Engineer: The target is the heme-degrading monooxygenase IsdG from Bacillales.

Target sequence: MVIVQNKTLITKGNGDLLVERFNKVGQIEHAEGFLGLEVLTNMKSKEQDEIVISTRWESKDDFYLWTKSQAFRDAHSGKNKRPDYIIGNEVSFFSVDVVRMPIAQAL

Starting binder: SIEEFLSQLFDDEELIERLLEALDYMEYYADQFIAIYEAFGESDEEIHDYLVEMFADWLYEDFGDEIDDEQMEELEEAIEEMVYERIQAYRRRR

The two are predicted to dock like this:
């Protein structure tokens, strides 16, 4: 199980504009091995807003195949202009080695 | 420059501006996808060929009704050069 994070740096005060773009179900929810998407705001950022798009997958190959899929291409089609509020981004990959659940869910 | 290149192919200033914005956005995505696909062990050639194909598809979808076949071929060549340069820039940082 893996987590892929796209950390996006946003002009100060505009992080909610990126967050709002993810308030709708997309094509990624139909992808094989997709386990969830979370949009995270770094609460300690001061000079820039920092938004992390975090996706969880059964395997790294599931994410890789999603990036090669027609659904991925279609989701990016028709986006002709980079939003003015995006400063930059960094993609990180994490292996999920240990998961601990609350007792009520583990039962 | 890319502006000079587009001005040689097109007369419509609004279309040129839209193409400049689209190519900038493709460059932004290229940097992300190069980092992703390199992490999965793809060669520079594999990355280049795939990104060029993907960006050409986006170009056809968004501008296919506004651009003739010769203009589209020239834009595809510009995309090939941009993707190649982005891969070289990635390698210089590593």
């Amino acid at each position: 199980m893996v987590i892929v994070q796209n950390k996006t740096l946003i002009t100060k005060g505009n992080g909610d504009l990126l967050v709002e773009r993810f308030n709708k179900v997309g094509q990624i929810e139909h992808a094989e091995g997709f386990l969830g998407l979370e949009v995270l705001t770094n609460m300690k950022s001061k000079e820039q807003d920092e938004i992390v798009i975090s996706t969880r997958w059964e395997s790294k190959d599931d994410f890789y195949l999603w990036t090669k899929s027609q659904a991925f291409r279609d989701a990016h089609s028709g986006k002709n202009k980079r939003p003015d509020y995006i400063i930059g981004n960094e993609v990180s990959f994490f292996s999920v080695d240990v998961v601990r659940m609350p007792i009520a869910q583990a039962l | 420059s890319i502006e000079e290149f587009l001005s040689q192919l097109f007369d419509d200033e609004e279309l040129i501006e839209r193409l400049l914005e689209a190519l900038d956005y493709m460059e932004y995505y290229a940097d992300q996808f190069i980092a992703i696909y390199e992490a999965f062990g793809e060669s520079d050639e594999e990355i280049h060929d795939y990104l060029v194909e993907m960006f050409a598809d986006w170009l056809y979808e968004d501008f296919g009704d506004e651009i003739d076949d010769e203009q589209m071929e020239e834009l595809e060549e510009a995309i090939e050069e941009m993707v190649y340069e982005r891969i070289q820039a990635y390698r210089r940082r590593r």

Analyst: All structures and binding effects here are computed rather than measured, and may be mistaken.

Engineer: What does Y25D/Y37L, in the binder's second helix, do?

Analyst: It is predicted to impair binding severely. Binder Y25 lies along the target loop from K79 to P83, whereas aspartate reaches only S77, G78 and K81, forming a salt bridge with that lysine. Leucine at 37 still touches target Y64 but loses K68 and the hydrogen bonds to T67. The pose shifts, suggesting that one or both rings help seat the helix.

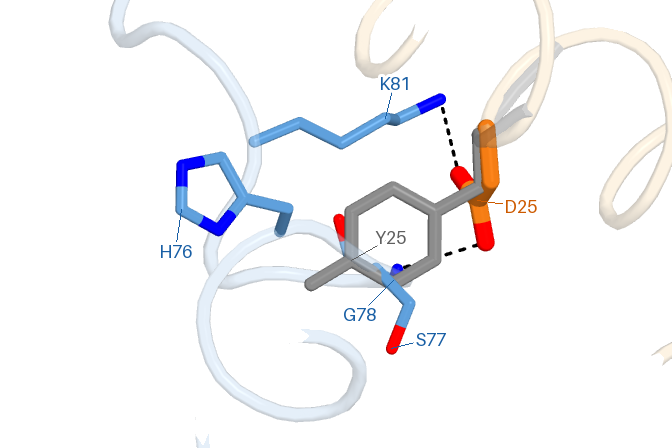
Y25D with the old binder laid onto the new pose, showing the old side chain in gray, the new in orange and target H76, S77, G78 and K81 in blue. These views use one predicted model apiece and draw its polar contacts as dashes; the text counts only contacts that most of the models share.

Engineer: And Y28Q/F40W, on the same helix?

Analyst: That ranks far worse. In the starting design, Y28 rests against target R82, I86 and N89, and F40 against K60, F63, Y64 and F93. The variant cannot be placed reliably, so its contacts offer no explanation.

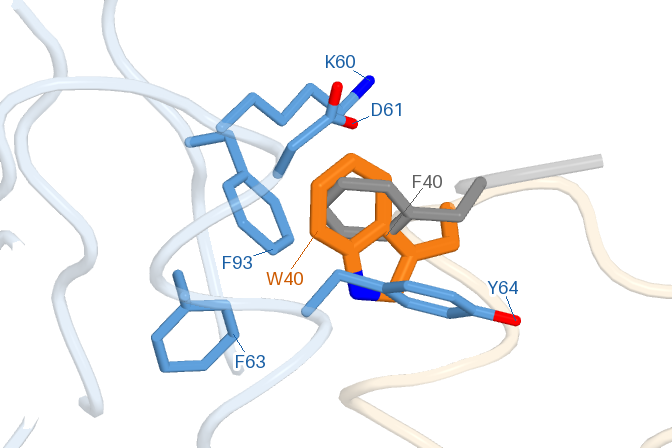
F40W with target K60, D61, F63, Y64 and F93.

Engineer: What if Y28Q comes with a third-helix replacement, as Y28Q/M54Q?

Analyst: Predicted binding is again greatly impaired. Binder Q28 hydrogen-bonds to target R82 but no longer reaches I86 or N89. Q54 keeps methionine's contact with target R73 and adds a hydrogen bond. These polar gains may be poor compensation for the lost ring, especially as binder Q32 and Y37 also give up hydrogen bonds.

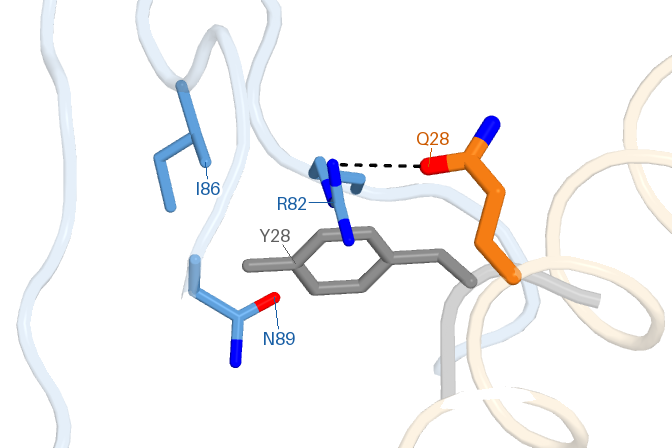
Y28Q with target R82, I86 and N89.

Engineer: How does A22S/I36M fare?

Analyst: Far worse than the starting design. Binder position 22 loses its backbone hydrogen bond with target N80. I36 sits against a hydrophobic patch of target F63, V91 and F93, of which methionine retains only F63. A branched side chain may fill that space better than a flexible one.

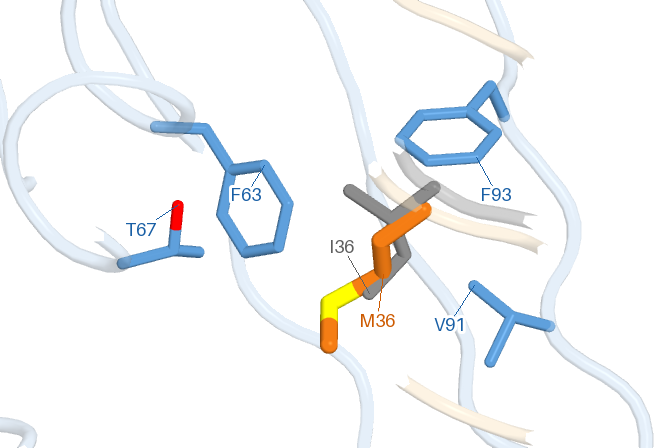
I36M with target F63, T67, V91 and F93.

Engineer: What about F40W/M54N?

Analyst: The ranking worsens sharply. Tryptophan at 40 contacts target K60, D61 and Y64 but leaves F63 and F93, perhaps because it is too bulky to sit between them. Asparagine at 54 hydrogen-bonds to target R73 without lying against it as methionine does. Either change could be responsible.

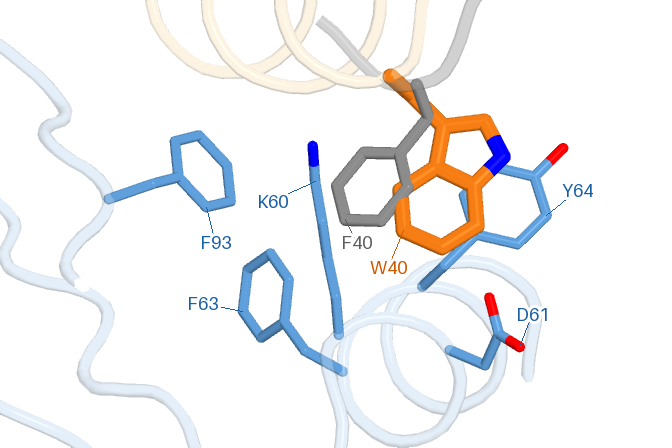
F40W with target K60, D61, F63, Y64 and F93.

Engineer: Suppose two binder tyrosines change, with Y37W/Y50I.

Analyst: This is predicted to impair binding. W37 keeps target Y64, K68 and a hydrogen bond to T67, but loses the bond to that residue's backbone. On the third helix, I50 keeps K68 but loses both the contact and the hydrogen bond with target R73. Tyrosine's pairing of a ring and a hydroxyl seems useful at both sites.

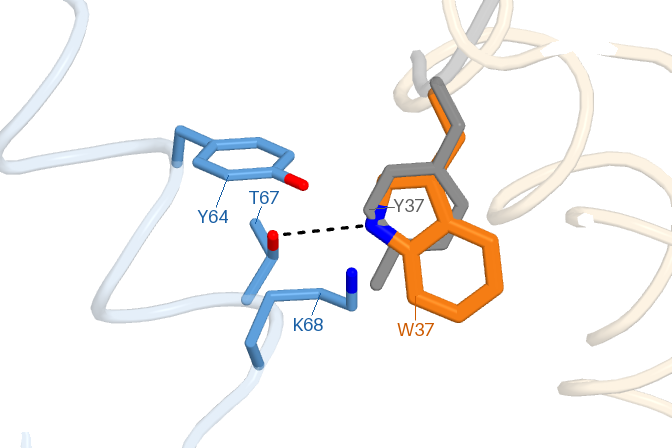
Y37W with target Y64, T67 and K68.

Engineer: What comes of F33Y/E61D?

Analyst: It ranks worse. Binder residue 33 meets target F72 with either ring, so the added hydroxyl brings no evident gain. On the third helix, E61 hydrogen-bonds to target S77, while aspartate makes no lasting contact, probably because it is too short.

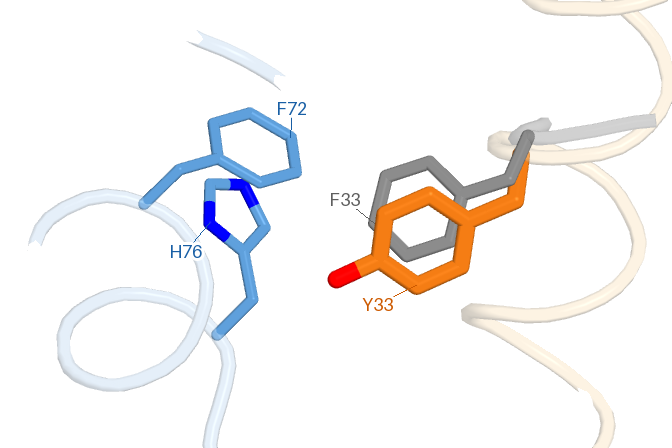
F33Y with target F72 and H76.

Engineer: And R18Q/E42R?

Analyst: The prediction is a large impairment of binding. Binder position 18 has no regular target partner before or after. E42, in the loop following the second helix, hydrogen-bonds to target Y64 and forms a salt bridge with K68. Arginine keeps the hydrogen bond but cannot pair with a lysine, making the charge reversal the likelier cause.

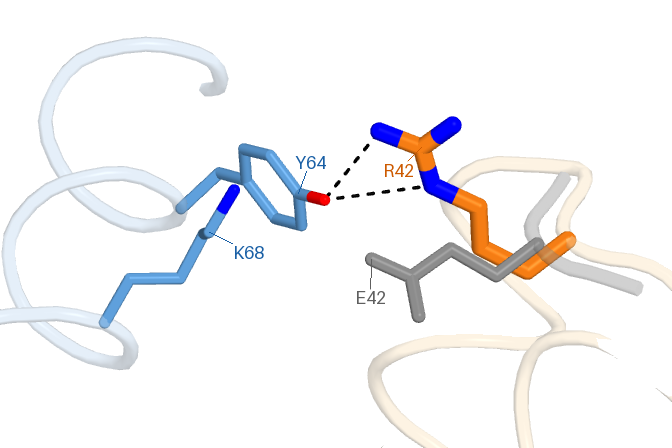
E42R with target Y64 and K68.

Engineer: Where does F40T/Y50K rank?

Analyst: Far worse. Threonine is too small to cover the surface under binder F40 and only grazes target Y64 and F93. K50 hydrogen-bonds to Y64, but abandons target R73 and brings positive charge close to K68. Lost hydrophobic contact and repulsion may both contribute.

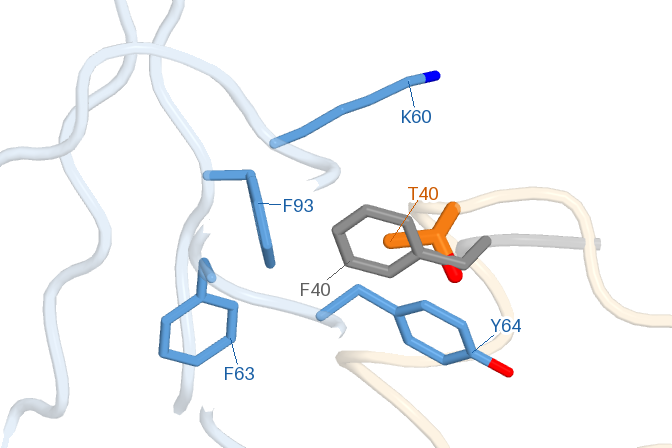
F40T with target K60, F63, Y64 and F93.

Engineer: What does Q32N/Y50R do?

Analyst: It is expected to impair binding. Binder Q32 hydrogen-bonds to N6 and N89 on the target's strands, while the shorter asparagine reaches only N89. R50 loses tyrosine's contacts and puts a like charge beside target K68, whose salt bridge with binder E42 disappears.

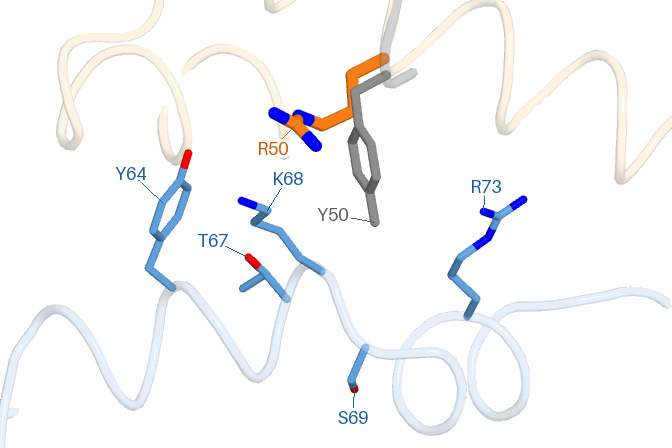
Y50R with target Y64, T67, K68, S69 and R73.

Engineer: How about E21P/D24E, early in the second helix?

Analyst: That pair ranks worse. Binder E21 and D24 form salt bridges with target K81 and R82, respectively, and neither replacement holds a lasting contact. Proline removes a charge and may distort the helix. Glutamate preserves the charge, so geometry presumably matters at 24 too.

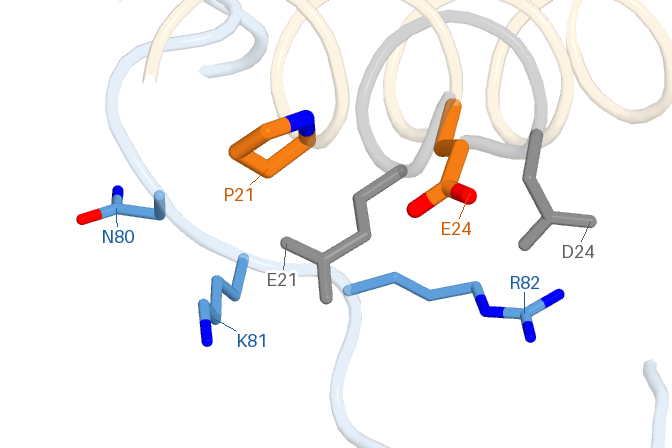
E21P and D24E with target N80, K81 and R82.

Engineer: And D24S/I36L?

Analyst: Binding is predicted to be heavily impaired. Serine loses the salt bridge to target R82, and neighboring binder Y25 comes away from R82 and P83. Leucine at 36 keeps target F63 and F93 but trades V91 for T67. The loosened hold on the loop is a plausible cause, though leucine's different shape may contribute.

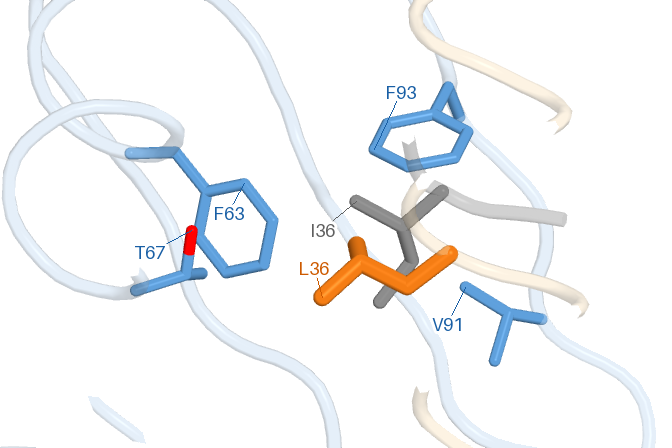
I36L with target F63, T67, V91 and F93.

Engineer: What happens with Y25W/E61R?

Analyst: It ranks far better and becomes the best design so far. Binder W25 keeps target R82 and P83, gives up K79 and K81, gains G78 and hydrogen-bonds to the backbone of N80. A broad ring with a hydrogen-bond donor seems well suited to this loop. R61 preserves the bond to target S77, and neighboring binder D62 gains a salt bridge with K79. Both replacements carry forward, and their shares of the gain cannot be separated.

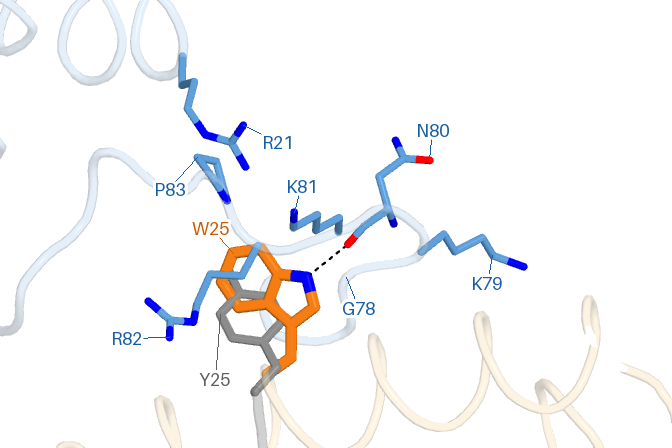
Y25W with target R21, G78, K79, N80, K81, R82 and P83.

Engineer: On that design, what does Y50F/W58Y do?

Analyst: It is predicted to impair binding greatly. Without the hydroxyl, F50 keeps target K68 but loses the hydrogen bond to R73. Binder W58, on the third helix, now spans target H76, S77 and G78. Tyrosine keeps only S77 of these and moves toward R73, bonding to its backbone. The D62 salt bridge also goes, so a smaller ring may support the target loop less well.

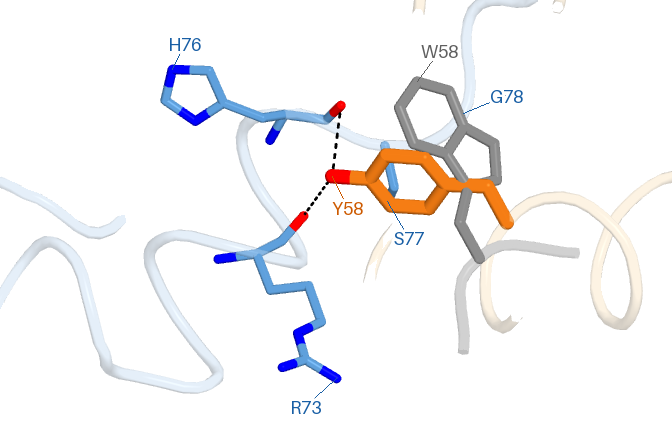
W58Y with target R73, H76, S77 and G78.

Engineer: What about D24Y/E42Y?

Analyst: It ranks far worse than the best design so far. The replacements remove the acids that pair with target R82 and K68. That could explain the decline, but the variant's placement is too uncertain to say what the tyrosines do.

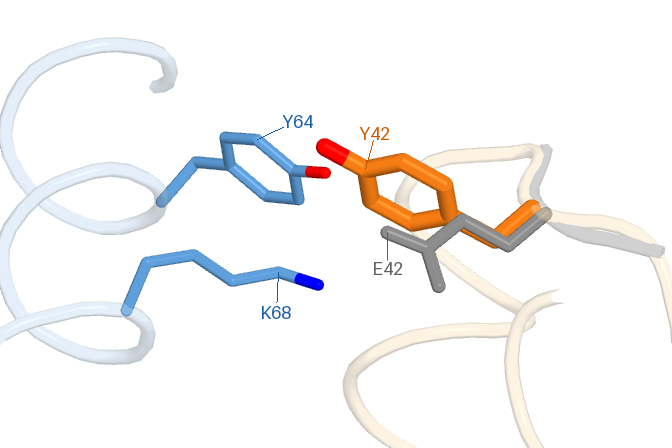
E42Y with target Y64 and K68, the variant laid onto the earlier design's pose.

Engineer: And A35V/A39H, late in the second helix?

Analyst: This is predicted to improve binding, and both replacements join the best design so far. Binder A35 only brushes target F93, and valine lightly touches V91 as well. H39 rests against F93 as alanine does, while binder F40 loses that contact. The larger side chains may cover this hydrophobic strand better, though such small contact changes do not fully explain the gain.

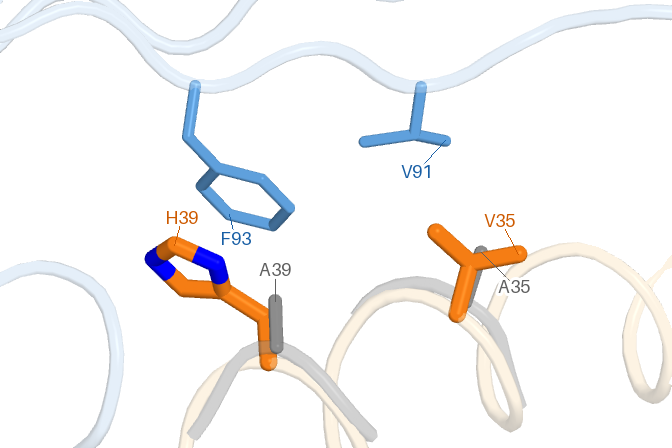
A39H and A35V with target V91 and F93.

Engineer: How does Y50E/W58F compare?

Analyst: It ranks worse. Binder E50 forms a salt bridge with target K68 but loses R73, so a complementary charge may not make up for tyrosine's reach. F58 touches target R73 and H76 but leaves S77 and G78, and binder W25 loses G78 too.

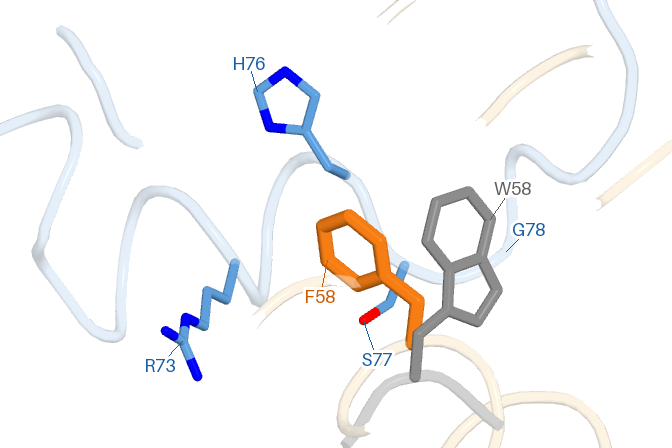
W58F with target R73, H76, S77 and G78.

Engineer: And E42D/W58F?

Analyst: Predicted binding is impaired here as well. Binder D42 retains the hydrogen bond to target Y64 and the salt bridge with K68. F58 again leaves S77 and G78, while W25 loses G78 and moves its hydrogen bond from the N80 backbone to that of K79. This points toward the smaller ring at 58, although W58F never appears alone.

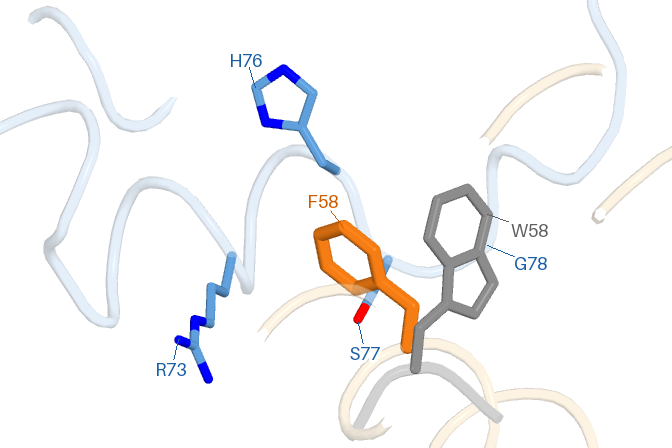
W58F with target R73, H76, S77 and G78.

Engineer: Which design is best overall?

Analyst: The one carrying Y25W/A35V/A39H/E61R, which ranks far better than the start and has a confidently predicted interface.

Final binder: SIEEFLSQLFDDEELIERLLEALDWMEYYADQFIVIYEHFGESDEEIHDYLVEMFADWLYRDFGDEIDDEQMEELEEAIEEMVYERIQAYRRRR

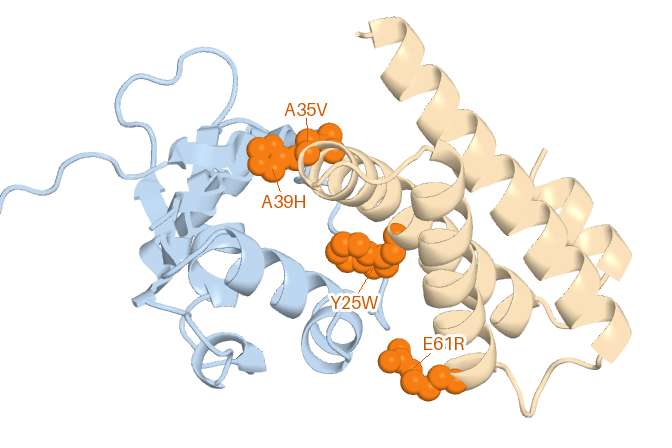
The whole final complex, with the target in pale blue, the binder in pale orange and side chains that differ from the start as orange spheres.

Engineer: What does this target want from a binder?

Analyst: The replacements all come in pairs, so preferences at single positions are inferences. The predictions favor large rings against the target loop from H76 to P83, with tryptophan at binder positions 25 and 58 and tyrosine at 28. For the hydrophobic surface around target F63, Y64, V91 and F93, they favor I36 and F40, with V35 and H39 alongside.

Hydrogen bonds appear to need the right reach, from binder Q32 to target N6 and N89, Y37 to T67, Y50 to R73 and R61 to S77. Acids suit the target's basic residues, with binder D24 facing R82, E42 facing K68, E53 and D57 facing R73, and D62 facing K79. R61 pairs with target D74 in the final design, despite lying near K79.

The predictions argue against shrinking the interface rings, enlarging F40, shortening Q32, removing the acids at 24 and 42, or placing positive charge beside target K68. A new hydrogen bond or salt bridge seldom seems to repay the loss of a well-fitted aromatic side chain.